# Designing a minibinder against an actinomycete ketoacyl synthase III domain protein

The target was a beta-ketoacyl-[acyl-carrier-protein] synthase III N-terminal domain-containing protein from Actinomycetes.

Target sequence: MTMATVITSTALSPADESGSAIGYAASAGSVCLAQAGLTAADVDVLINVGVYRDSNISEPSVAALIQKRIGINLEYLHDPDRRAAFSFDLMNGACGVLNAVQAAGALLATGSARRVLVVSADTHPSMDPSKAGTAGFPYASTGAALLLERTDDARGFGRVYHRSAPGTHGVNGYLPLDEAGSEGRNTVVVDCDGGVLERMLDLAVESVRGCLAAEDGTDTEGAAAFLDRTLLITSQPAPDFPAQLAKRLGVASDAAVTVEGVQGDPHTSALAYGFRQAQDAGRLTGFDRILFLAVGAGLSSAASLYRLADDSEGAAC

Its site centred on a strand running from F86 to D89 and a helical face from N99 to T110. On one side lay P60, S61 and the helix bearing A64 and K68, with Y76 and R83 nearby. On the other lay R159, Y161 and H162.

The binder, 65 residues long, approached this surface mainly through its first and third helices.

Starting design: MDETDIEDKMFYELGKIIKEILKDDDLTVKEAMKKMKPLADRYKDPMIYQILYSFVSHFLFIRRH

Backbone model:
């Protein structure tokens, strides 16, 4: 393993009156590139992990709509290698962003891409912002982007570990055709059974412990001691979920990021929001690593350790 | 092979196929789907099916000319 996948830029899109997930993802993607001193022409692959969007549109793919809105692909003719830019959807609820890290890692390692832009957004399909973060649609209106690149130093994502709880469900999104009336494609119902948050928390704990066991197997310190130098950035299906997870893991609540400034579950954007907000607040300083933890419908969970700058390579790194 | 190992192998194979597709400006959607079919048949994973649909969208909606 001589190469790692690192986050080189991030951006969050504020919700606006449009309620357009495609717009939010495209705005975040464009800002993310500009902050890195890049343009749409510098992106080889765009991966959309956002799920809930404008009018439940499914044709064309959401990634293609976002790609076109940003202008990726229009610049490929100026690439001296003449490589076509490409986009695809990789939807796996709250976990999709970590699946995108896996896919980006492979694309970067094989040389298929130099730069991968991951975008996420969720909005109520009606595009009415007042319906987000409600009992019928618990997800916040969000938009985010992560720019992923290859590095040959010790920073970045480790292996992504998955865990599932098959046969246990509690989150269903569907179009209630018998109740839809004149709303048509502009509605959705997300049903959550009682107890689903506790089951998500149980699965998240299992996922974290599995990740730590696989990564920390050569360390003589216990899991709690290892977590002392680790910042938790997690899914947020409820406002106190990060704190509840920290409590279960025996770490201080201030070592877990709570996403602020959103109404509802930041869902597919939760990890990006947590990372950017922690970065902006100066909270990455003082930690060796981040534990990214996603959990959601399936139920499924994914976890990955992200290594911040490694002093073992000396000060020049 | 656990879920993590299977997904890692699947995405590695995907990366190699995407590299082949991106190198060929004249590749048709039919030719791209033919390259993807063995991966889809082997893994039968919903994420691969999403990527297949995205190839169709890419060639029909973005279309490089």

All structures were models, and their effects on binding were computed rather than measured. Each variant was built on and compared with the reference, the best design up to that point. Mutations always refer to the binder.

## 1. F55V

F55V was predicted to improve binding. In the binder's third helix, F55 had rested against target F86, and the smaller valine kept that contact. Binder I18 now reached target F86 too, and binder Y53 packed against target S58, although binder I62 lost touch with target K68. Removing the bulky ring may have let the helices settle more closely around the strand. This variant became the reference.

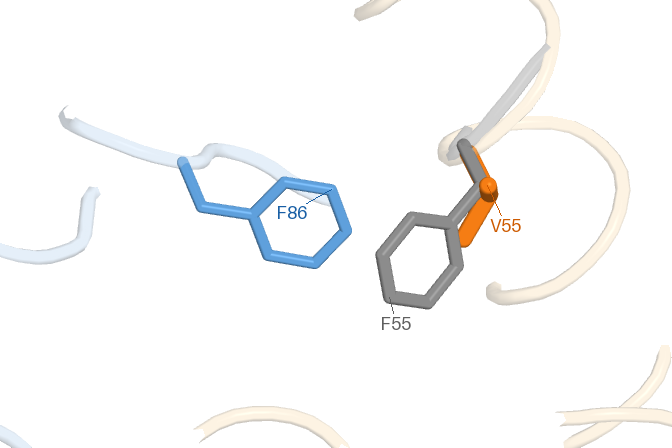
F55V beside target F86, with the old side chain in gray, the new one in orange and target residues in blue. Each close-up shows one of several predicted models, with close polar atoms joined by dashes; the text goes by what most predictions agree on, which may be fewer bonds.

## 2. D8N and R64W

Predicted affinity was lower with D8N and R64W. In the first helix, D8 had formed a hydrogen bond with target Q102 and a salt bridge with target R159. Uncharged asparagine preserved only the hydrogen bond. R64, in the binder's tail, had sat near the like charge of target K68, and tryptophan found no lasting partner. The lost salt bridge was a plausible cause, but the two mutations were not separated. Neither was kept.

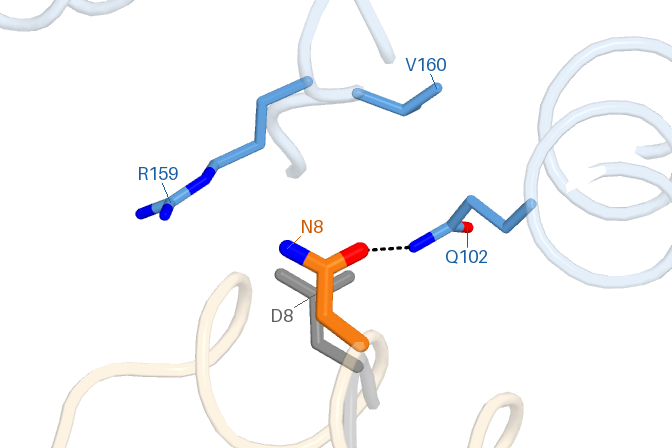
D8N with target Q102, R159 and V160.

## 3. L22Y

L22Y was predicted to be neutral. Leucine, late in the first helix, had lain against target A84 and A85. Tyrosine touched target A84 and F86 and hydrogen-bonded to the backbone of target S112, while binder Y53 lost its packing on target S58. These exchanges apparently balanced out, and the reference retained leucine.

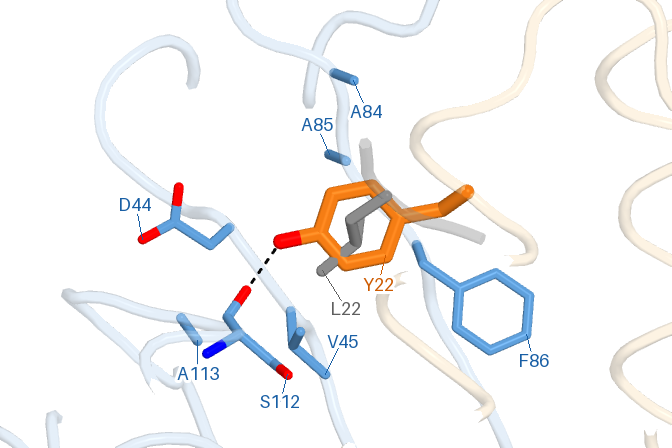
L22Y among target residues including A84, A85, F86 and S112.

## 4. D25K

The D25K variant was superior by the score. Aspartate, in the loop after the first helix, had touched target Y76. Lysine maintained this contact, extended along target R83 and formed a hydrogen bond with the backbone of target R82. Despite the neighbouring arginines, lysine probably suited the spot because its long chain could pack while its amine reached a backbone carbonyl. Binder I21 also met target F86, and binder H58 hydrogen-bonded to target Q67. D25K joined F55V in the reference.

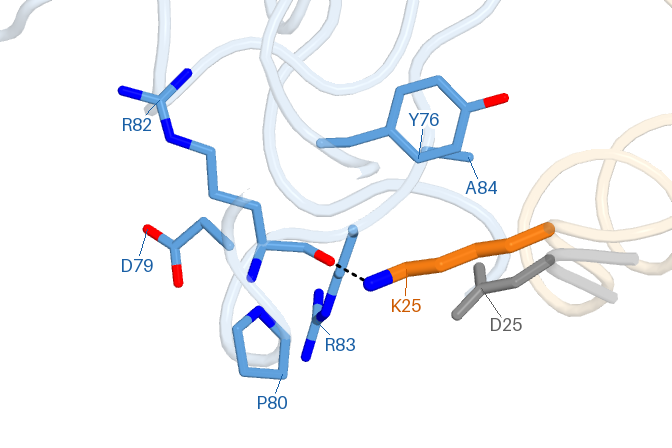
D25K with target residues including Y76, R82 and R83.

## 5. F11L

F11L was predicted to be strongly deleterious. From the first helix, F11 had spanned target L90, Q102 and A103, bridging the end of the strand and the helical face. Leucine touched target Q102, A103 and A106 but no longer reached L90. Binder I18 also lost contact with target F88, and the polar contacts near the binder's N-terminus rearranged. The broad ring appeared to fill a space that leucine could not, so F11 stayed.

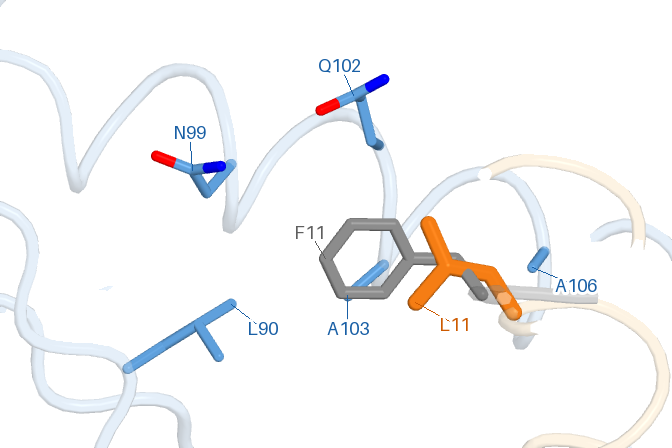
F11L with target L90, N99, Q102, A103 and A106.

## 6. S54K

Predicted affinity was far lower with S54K. Serine, in the middle of the third helix, had fitted against target F88 and hydrogen-bonded to the backbone of target D89. The lysine variant could not be placed reliably on the target, so its contacts were uncertain. A long, charged side chain probably had no room so close to the strand. Serine was retained.

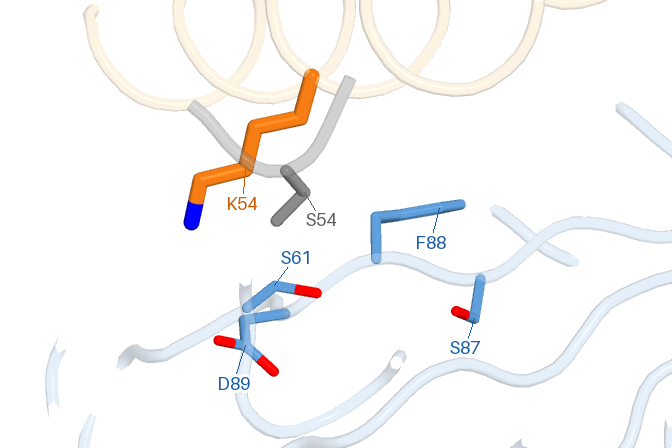
S54K with target S61, S87, F88 and D89.

## 7. D5W and K25S

Together, D5W and K25S were predicted to impair binding severely. Tryptophan only grazed target R159, with which D5 in the first helix had formed a salt bridge. Serine merely brushed target P80, giving up the lysine's contacts with target Y76, R82 and R83. The binder I21 and H58 contacts that had arrived with D25K also disappeared. Either mutation could have contributed, and both were discarded.

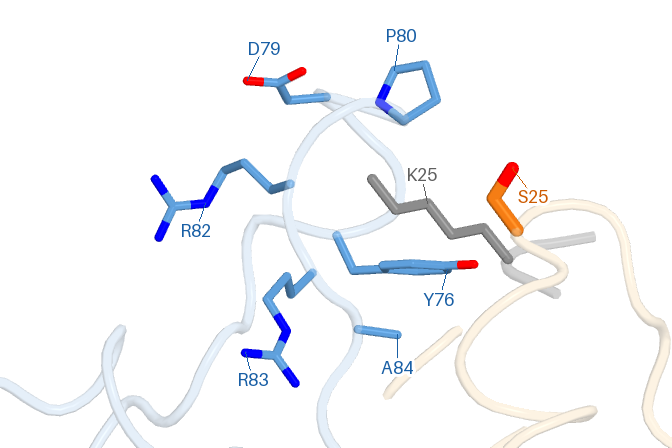
K25S with target residues including Y76, P80, R82 and R83.

## 8. D5S and Q50V

The variant carrying D5S and Q50V was inferior by the score. Serine scarcely reached target R159, and both binder D5 and D8 lost their salt bridges to it. In the third helix, Q50 had packed against target M91 and hydrogen-bonded to its backbone. Valine, whose side chain cannot form such a bond, touched target D89 instead. Polar contacts were thus lost in separate places, and their shares of the penalty remained unknown. The reference stood.

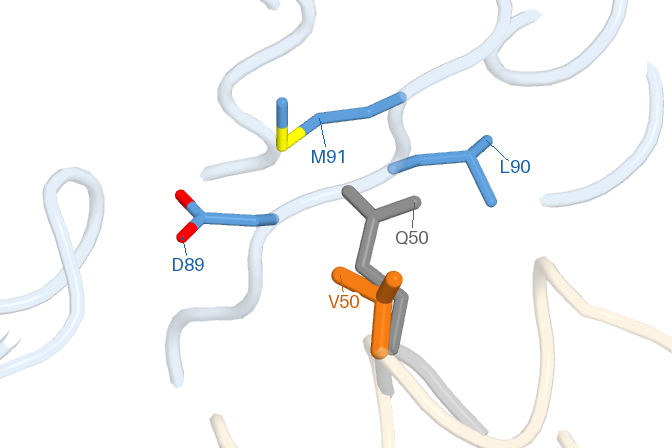
Q50V with target D89, L90 and M91.

## 9. F61A and R63L

F61A combined with R63L was predicted to be highly damaging. Near the end of the third helix, F61 had covered target P60, A64, L65 and K68, whereas alanine made only glancing contact with A64. R63 had lain against target Y76, and leucine held no consistent contact. Binder K25 also lost its hold on target R82 and R83. Uncovering the largely nonpolar patch was probably costly, although R63L may have added to the effect. Neither mutation was carried forward.

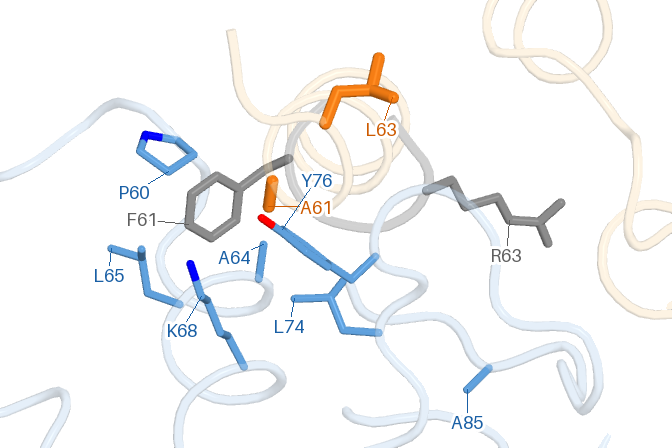
F61A and R63L with target residues including P60, A64, L65, K68 and Y76.

## 10. I21Y and F61W

Predicted affinity was much lower with I21Y and F61W. Tyrosine abandoned the contact that I21, in the first helix, had made with target F86. Tryptophan still touched target P60, L65 and K68 but missed A64. Binder I18 lost its packing on target F88, and binder H58 its hydrogen bond to target Q67. One or both larger rings may have disturbed the fit, and the pair was dropped.

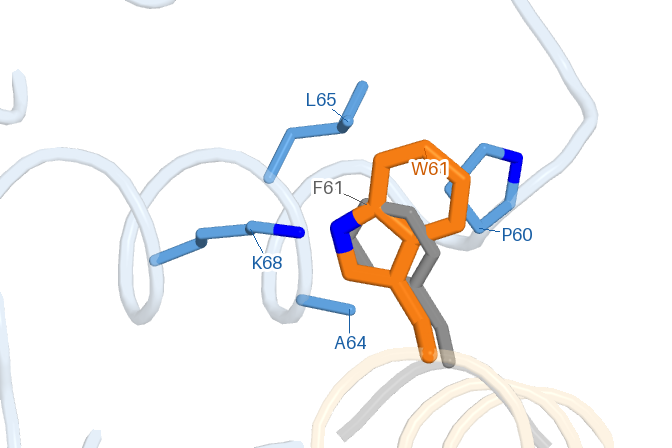
F61W with target P60, A64, L65 and K68.

## 11. L22I

L22I was predicted to be tolerated, with no clear benefit. In this comparison leucine touched target A85, while its isomer touched target F86. As with L22Y, one contact along this stretch seemed about as useful as another. The reference was unchanged.

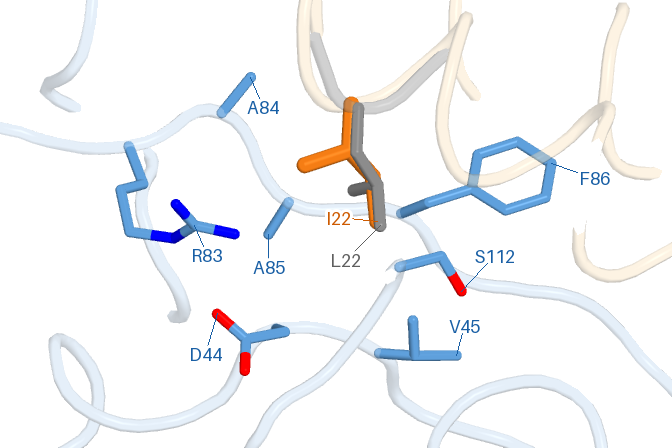
L22I among target residues including A84, A85 and F86.

## 12. R64G

R64G left predicted affinity about the same. Glycine removed the positive charge near target K68 and made no persistent contact of its own. Binder H65 gained a contact with target L77, while binder D8 lost its hydrogen bond to target Q102. Any repulsion from the arginine was therefore probably weak or offset, and R64 remained.

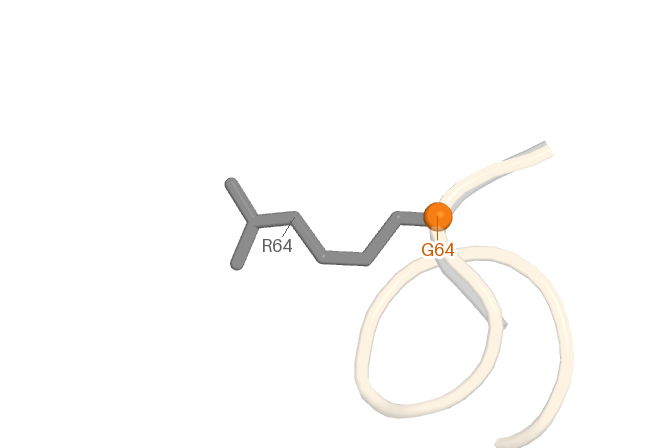
R64G, with no target residue close enough to be drawn.

## 13. T4Y and G15A

T4Y and G15A, both in the first helix, were jointly predicted to be beneficial. Threonine had touched target R159 and Y161, whereas tyrosine packed against Y161 alone. Alanine preserved glycine's backbone hydrogen bond to target S112 and added a methyl group against target A106 and L107. Binder Y12 also gained contacts with target A106 and A109. Alanine may have filled a small gap and stabilized the helix, but its contribution could not be separated from that of tyrosine. Both mutations entered the reference.

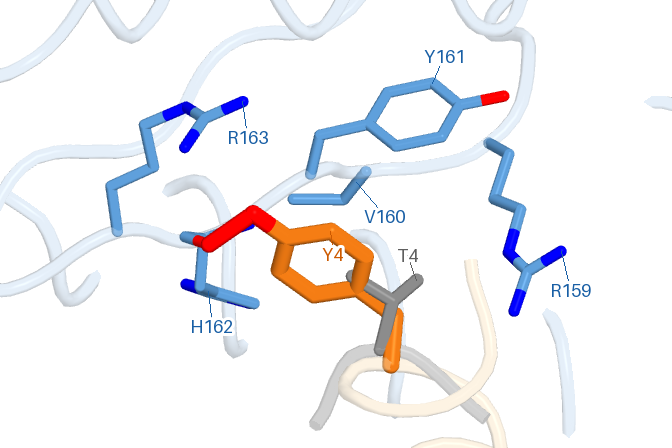
T4Y with target residues including R159, Y161 and H162.

## 14. F61Y

F61Y was predicted to be neutral. In the updated reference, F61 packed against target P60, and tyrosine did the same. Its added hydroxyl found no evident partner, so phenylalanine was kept.

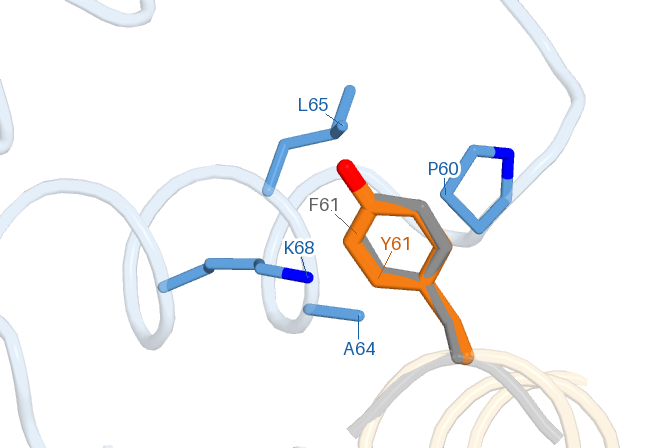
F61Y with target P60, A64, L65 and K68.

## The final design

The best design came from variant 13 and combined T4Y, G15A, D25K and F55V. It was far superior to the starting design by the score, and its interface was modelled with confidence.

Final design: MDEYDIEDKMFYELAKIIKEILKDKDLTVKEAMKKMKPLADRYKDPMIYQILYSVVSHFLFIRRH

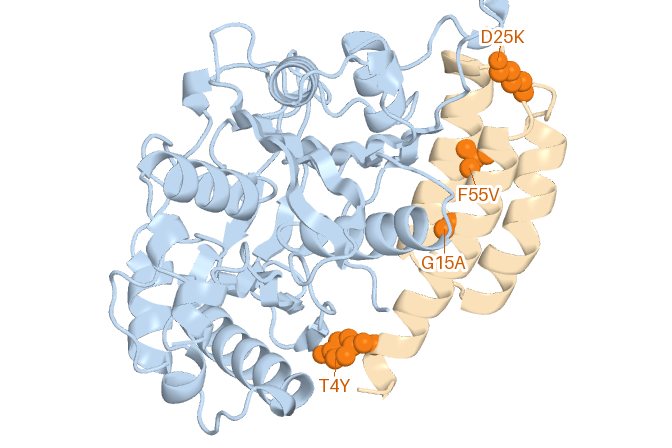
The final complex, with the target in pale blue, the binder in pale orange and side chains that differ from the start as orange spheres.

## What this target wants from a binder

The predictions favored close nonpolar packing on the target's strand and helical face. Binder F11 supplied a broad ring between target L90 and A103, while binder I18 and I51 covered target F88. Small side chains suited the closest approaches: serine at binder position 54 and valine rather than phenylalanine at 55. Alanine at 15 was favored in combination with tyrosine at 4.

Toward the edges, the predictions favored lysine at binder position 25, reaching the backbone of target R82, and accepted phenylalanine or tyrosine at 61, over target P60. Binder positions 22 and 64 appeared permissive. Paired mutations gave weaker support for retaining binder D5, D8, I21, Q50 and R63, and the salt bridges to target R159 were absent from the final model.

The clearest changes to avoid were shrinking binder F11 to leucine and placing a long, charged side chain at 54. Alanine or tryptophan at 61 also warranted caution, although each was tested only alongside another mutation.